The target is a DUF2180 domain-containing protein from Actinomycetes, or possibly one domain of it. Its binding site is a set of strands and adjoining loops that present nonpolar side chains, arginines and exposed backbone groups.

Target sequence: MTCLDCGAAGVVGICTGCGAAVCRDHVVVAAVHLTRLAPINRQVRVEPPARQLRCTTCNAAHLAATNGHQQGVQE

The starting design is a helical minibinder of 83 residues: SSDEEAAAKFAKIVEKLPPEHREMLRKKEDEVLDAAVEELGLTEEERKIQKKAFQKNLVNHFEASGVDPDDPEAAKAALADFL

Folding the sequences together gives this model.
Amino acid sequence: MTCLDCGAAGVVGICTGCGAAVCRDHVVVAAVHLTRLAPINRQVRVEPPARQLRCTTCNAAHLAATNGHQQGVQE
Amino acid sequence: SSDEEAAAKFAKIVEKLPPEHREMLRKKEDEVLDAAVEELGLTEEERKIQKKAFQKNLVNHFEASGVDPDDPEAAKAALADFL
């Protein structure tokens, strides 16, 4: 099992988007919040977010989706 | 979601593996999850999320490989390729 992005053997995580193994150098750590924007224009977080790990490919897809909308559901 | 379904499929795959191959899979899973905790400082909750991701990845690998779950030689080969 080796890093999808560089082939290194030192894997530190599994991408939750595609299941790729990733090393410390290529793992992306992201907050996982499923917040629905109500009409009150405020996102409220009750609990600390559980962090999610992504490979660079899935992170790029996430960023593309996020940049298309300012008030969409974020991962 | 499919997380509960993936966990059930993972358990079925593990049950059909010989004991030494089950141990190899368990050791690899722990190695990856422990590295995540040690290197990234994940909480126990985040480690559980990673465990689900690992198990789902194995299930997806077996399904993509077209492995007959009743064929132990195919299951061992798919596991060796996954590891």

The binder meets the site mainly through its second and third helices, while the end of its chain lies against target M1. All effects on binding described here are estimated from computed structures, and none has been tested by experiment. Mutations are always in the binder, and each trial is built on and compared with the best design so far.

Trial 1 makes A35W+Q50L. Binder A35, in helix 2, rests on target V12, while Q50, in helix 3, lies against target I14 and L53 and hydrogen-bonds to the I14 backbone. The modelled interface deteriorates sharply, and the binder can no longer be placed reliably. Leucine cannot make glutamine's hydrogen bond, and tryptophan may be too bulky, so either could be responsible.

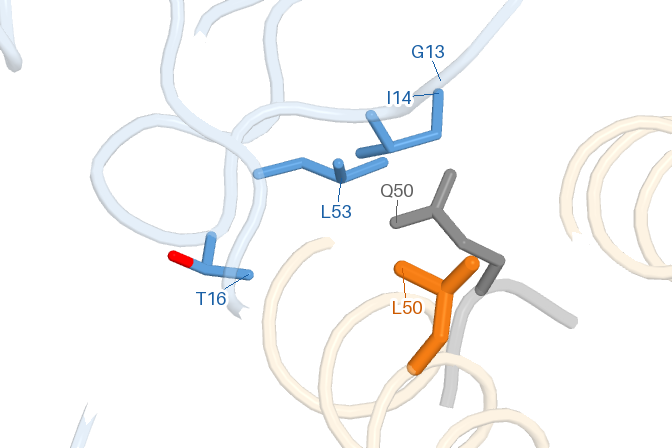
Q50L, with the old side chain in gray, the new one in orange, and target G13, I14, T16 and L53 in blue. Dashes in these pictures mark polar contacts in a single prediction; the text follows the consensus of the predictions, so the two can differ.

Trial 2, A36W+Q50M, replaces the same glutamine together with A36, a helix 2 residue that only grazes target V12. Predicted affinity decreases greatly. Again no reliable binding arrangement emerges. Methionine has roughly glutamine's reach but lacks its amide, which suggests that length is not enough, although the tryptophan may also interfere.

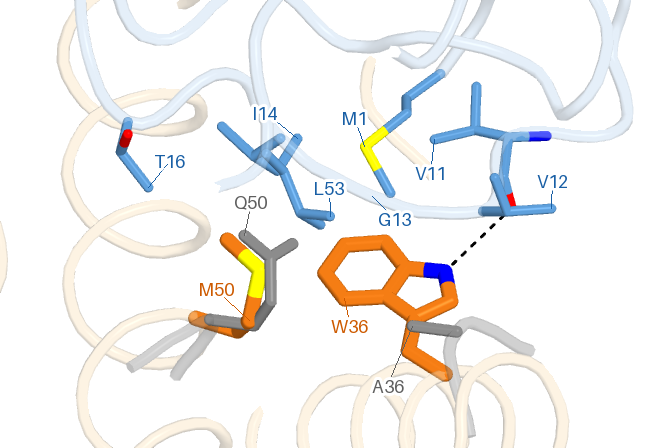
Q50M and A36W near target V11, V12, I14 and L53.

Trial 3 places A53S+N57L in helix 3, where A53 touches target I14 and T16, and N57 hydrogen-bonds to the backbone of target G19. Predicted binding is essentially unchanged. Both new residues contact target I14, and the G19 bond disappears. New contacts from binder L40 and L42 to target V29 and L53 may compensate. The starting design is retained.

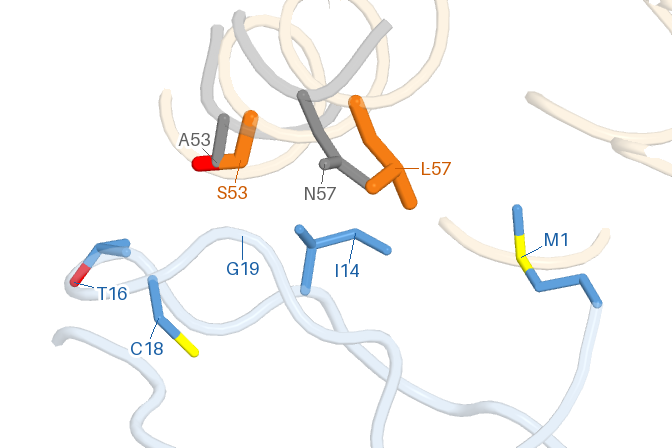
N57L and A53S beside target I14, T16 and G19.

Trial 4 makes F54V+F82R, replacing a helix 3 ring that lies on target I14 and a helix 4 ring that lies on target M1. Predicted affinity stays about level, and neither mutation is kept. The valine still reaches I14, but the arginine scarcely meets M1, and binder L83 loses its backbone hydrogen bond to that residue. New bonds from binder K56 to the backbone of target T16 and G17 may offset these losses.

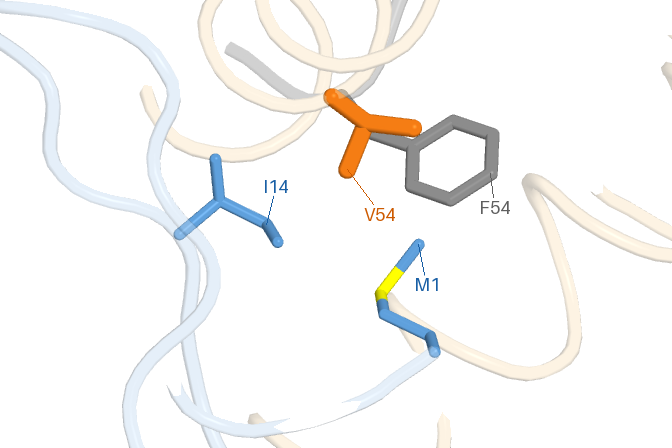
F54V with target M1 and I14.

Trial 5, E46G+Q50Y, changes the glutamine bonded to target I14 along with E46. This helix 3 glutamate contacts target A50 and holds target R51 by a salt bridge and a hydrogen bond to its backbone. The pair is predicted to weaken binding severely, and the model finds no dependable placement. Glycine offers no side chain and tyrosine is much larger than glutamine, so both polar attachments are probably disrupted.

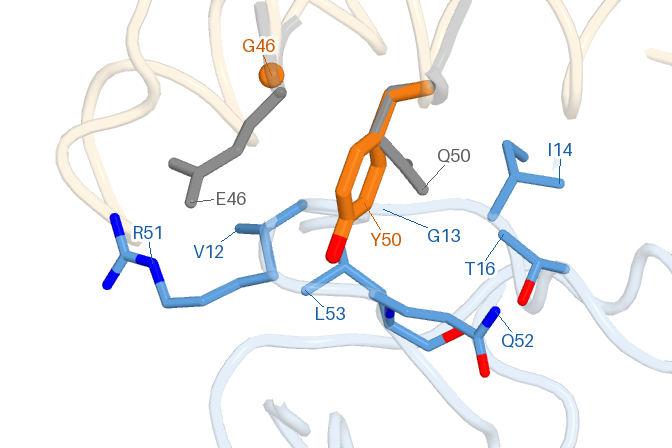
Q50Y and E46G, laid onto the earlier design's pose, near target I14, R51 and L53.

Trial 6 makes L40F+N57S. Binder L40, in helix 2, sits on target V12, V27 and L53, and N57 bonds to target G19. The modelled interface improves, and this becomes the best design so far. F40 keeps the leucine's contacts, extends to target V29 and forms a backbone hydrogen bond to target R51, while S57 preserves the G19 bond. Binder E39 also settles against target R24. Fuller coverage of the nonpolar patch by the ring is a likely reason, though the serine may contribute.

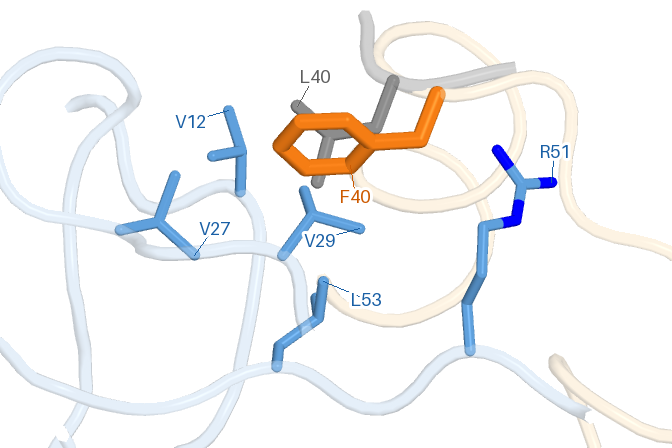
L40F among target V12, V27, V29, R51 and L53.

Trial 7, E39A+S57N, restores the asparagine opposite target G19 and shortens E39, a helix 2 residue that contacts target V12 and forms a salt bridge with target R24. Predicted affinity decreases. Asparagine makes the same contacts as serine, whereas alanine hardly reaches either partner. The lost charge pair is the likelier cause, although the reversion cannot be excluded.

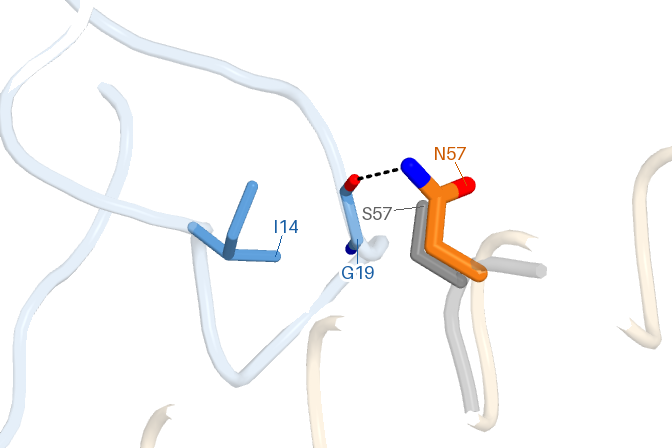
S57N beside target I14 and G19.

Trial 8 makes T43D+E46Q around target R51, which the binder's loop residue T43 brushes and E46 pairs with. The modelled interface deteriorates. D43 makes no lasting contact, and Q46 only skims target A50 and R51. A neutral amide cannot form a salt bridge, and the negative charge added at position 43 apparently does not stand in for it.

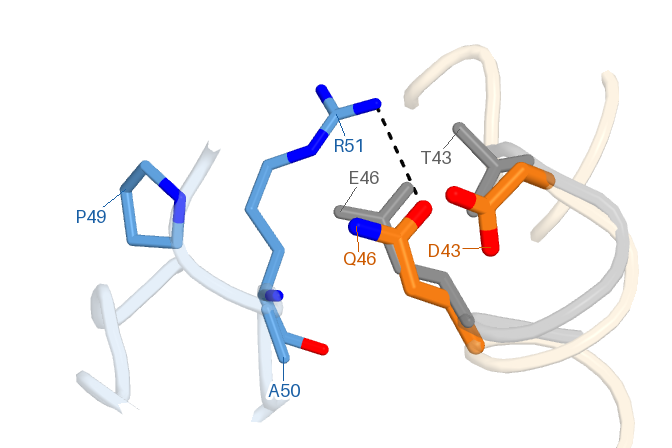
E46Q and T43D near target P49, A50 and R51.

Trial 9, T43D+K51E, repeats the loop mutation and reverses the charge of binder K51, a helix 3 residue with no persistent target contact. Predicted binding shows no clear change, and the pair is not carried forward. Neither new residue engages the target. T43D thus appears tolerable, pointing to E46Q as the main liability in trial 8.

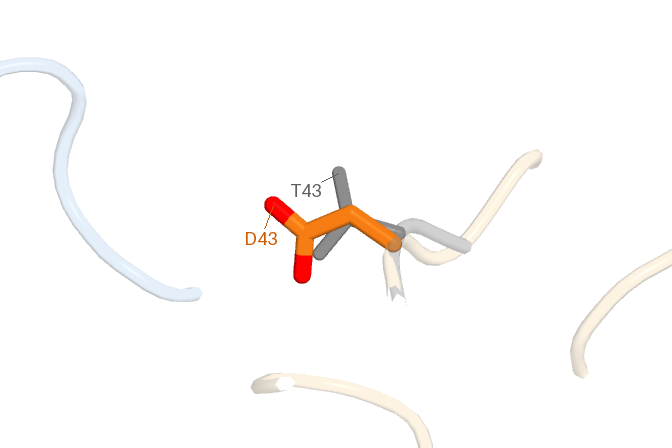
T43D, with no target residue close enough to be drawn.

Trial 10 places P72V+F82W in helix 4, where P72 makes no regular contact with the target and F82 leans on target M1. Predicted affinity increases, and both mutations are kept. W82 lies against the same methionine, while V72 stays out of the interface. The broader indole may cover the methionine better, and replacing proline may steady the helix, but the two effects are not separated.

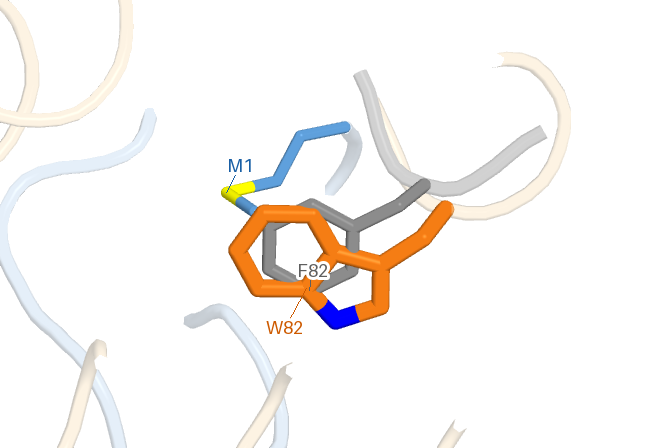
F82W beside target M1.

Trial 11 makes E39A+I49V. Binder E39 pairs with target R24, and I49, in helix 3, lightly touches target T16, V32, L34 and the stretch from A50 to Q52. These mutations are predicted to weaken binding. The salt bridge disappears and V49 grazes only T16, although binder A35 gains contact with target V12. A second setback with E39A suggests that the glutamate matters, though the smaller valine may add to the loss.

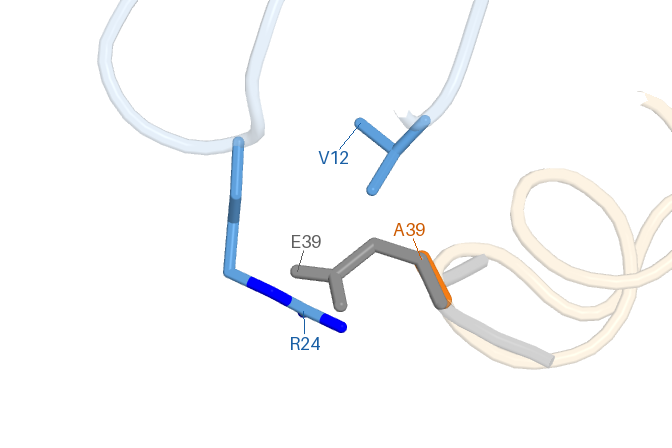
E39A with target V12 and R24.

Trial 12 makes N60D+L83K. Binder N60, in helix 3, has no settled partner, while the terminal L83 shares a backbone-to-backbone hydrogen bond with target M1. Predicted affinity decreases steeply. D60 remains unengaged, and K83 keeps only a glancing contact with M1. Added charge may be unfavorable at either position, but the contacts give little account of so large a drop.

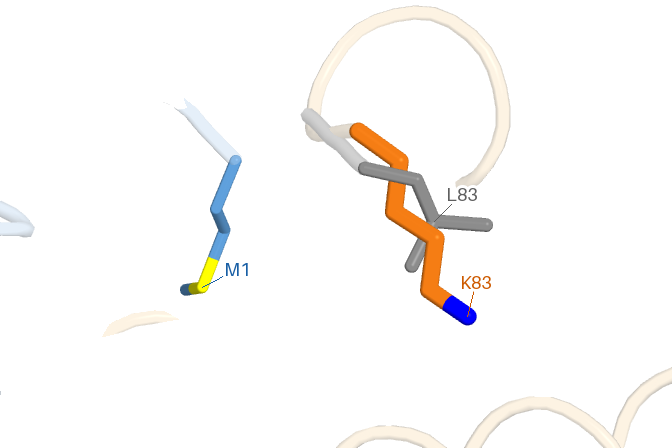
L83K beside target M1.

Trial 13, E5I+V14A, alters two helix 1 residues, neither in steady contact with the target. The modelled interface improves, giving a new best design so far. The new residues also stay outside the interface, yet binder K56 and N60 gain hydrogen bonds to the backbone of target T16 and C18, respectively, while binder F54 leaves target I14. The effect seems indirect, perhaps a small adjustment in how the helices sit together.

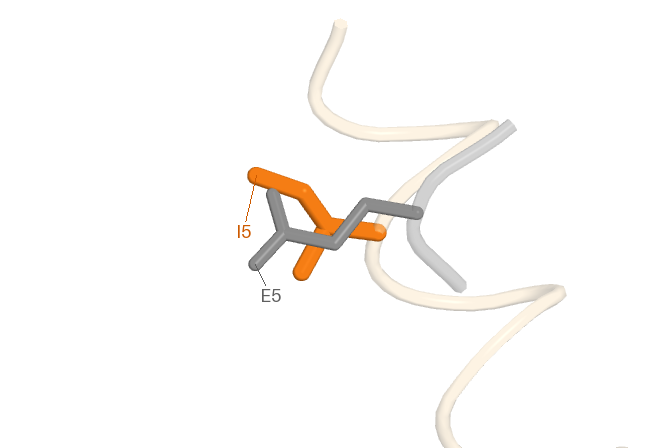
E5I, with no target residue near enough to be shown.

Trial 14, F40L+Q50T, returns leucine to the patch around target V27 and V29 and shortens the residue bonded to target I14. The modelled interface deteriorates greatly. L40 touches target R24 but loses V29 and the bond to target R51, T50 barely reaches target I14 and L53, and the bonds from binder K56 and N60 vanish. Threonine is polar but probably too short to replace glutamine, and the missing ring may compound the damage.

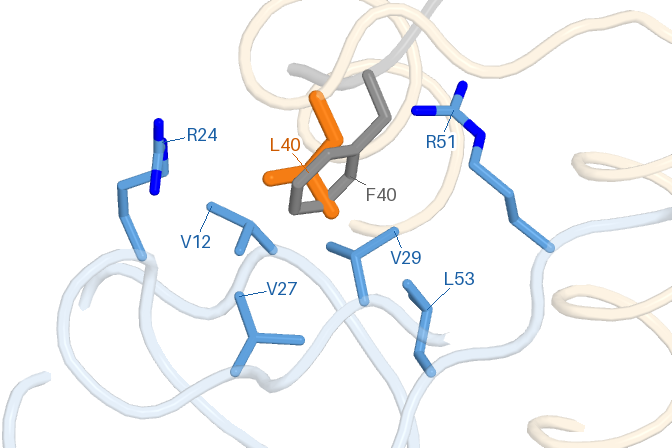
F40L among target V12, R24, V27, V29, R51 and L53.

Trial 15 makes A53M+L83K, changing the alanine against target I14 and T16 and the leucine bonded to target M1. The combination is predicted to weaken binding considerably. Both positions keep those contacts, but others shift: binder E39 slips from target V12, E46 from target A50, and K56 from target T16. Methionine's bulk may displace helix 3. Because the terminal bond survives here, its loss cannot explain both results with L83K.

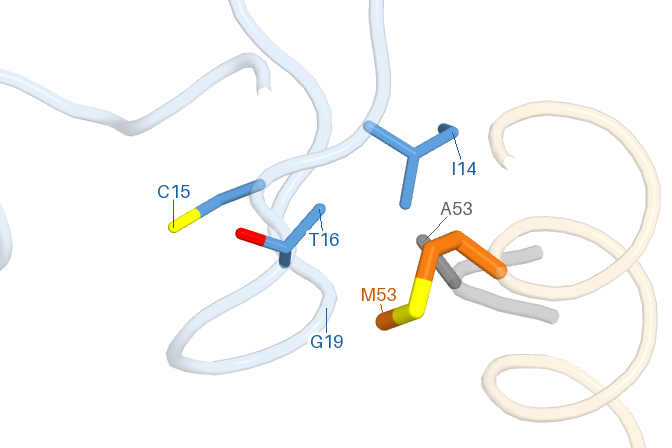
A53M near target I14, C15, T16 and G19.

Trial 16, E46Q+L83F, revisits the partners of target R51 and M1. A large decrease in predicted affinity follows. F83 retains the backbone bond, while Q46 touches R51 without a salt bridge or hydrogen bond, and binder K56 and N60 lose their bonds too. As in trial 8, the charge at position 46 appears important, though replacing the terminal leucine may carry its own cost.

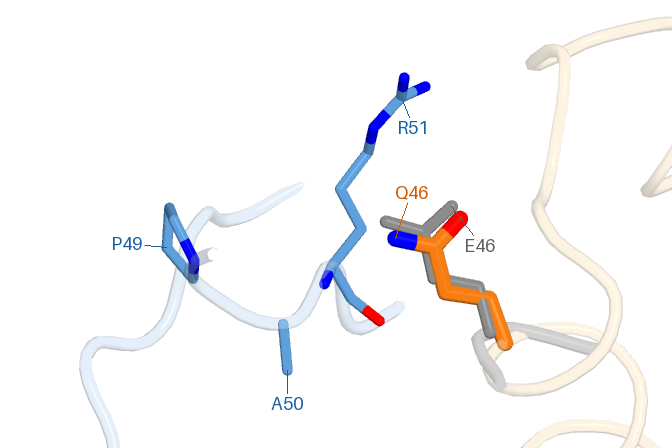
E46Q with target P49, A50 and R51.

Trial 17, E39D+S57Q, shortens the acid that lies on target V12 and R24 and lengthens the residue bonded to target G19. The modelled interface deteriorates severely. D39 keeps the salt bridge but no longer nestles against either residue. Q57 keeps the G19 bond, yet binder A53, K56 and N60 lose their hold on target T16 and C18. Side-chain length thus seems to matter at one or both positions, even when the polar interaction is preserved.

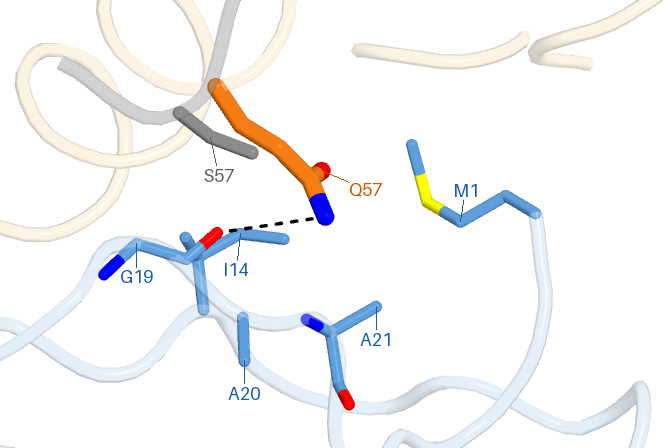
S57Q near target I14, G19, A20 and A21.

The best design overall comes from trial 13 and carries E5I+V14A+L40F+N57S+P72V+F82W. Its interface is modelled with confidence, and it is predicted to bind far better than the starting design.

Final sequence: SSDEIAAAKFAKIAEKLPPEHREMLRKKEDEVLDAAVEEFGLTEEERKIQKKAFQKSLVNHFEASGVDPDDVEAAKAALADWL

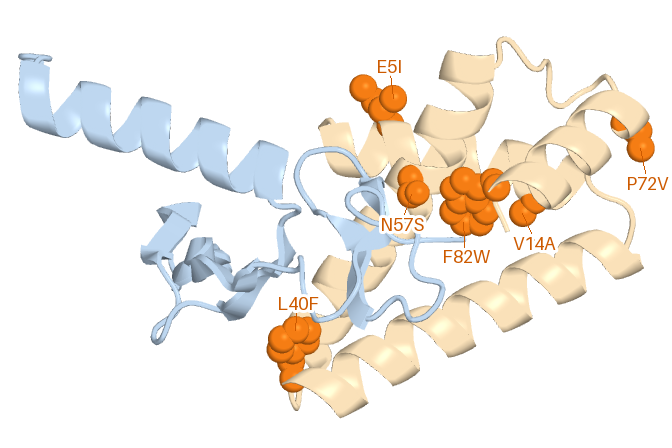
The final complex, with the target in pale blue, the binder in pale orange, and side chains that differ from the start as orange spheres.

Since every mutation comes with a partner, preferences at single positions remain inferences. The predictions favor a binder that covers the target's nonpolar strands and secures their edges with polar groups of suitable length. That means phenylalanine at binder position 40 over target V12, V27, V29 and L53, glutamates at 39 and 46 for target R24 and R51, and glutamine at 50 for the backbone of target I14. Further along helix 3, they favor a small residue at 53, with K56, S57 and N60 bonding to the backbone of the target loop from T16 to G19. At the binder's end, tryptophan at 82 and leucine at 83 suit target M1. The changes to avoid are neutralizing either glutamate, shortening E39, replacing Q50 or L83, and adding bulk at binder positions 35, 36 or 53.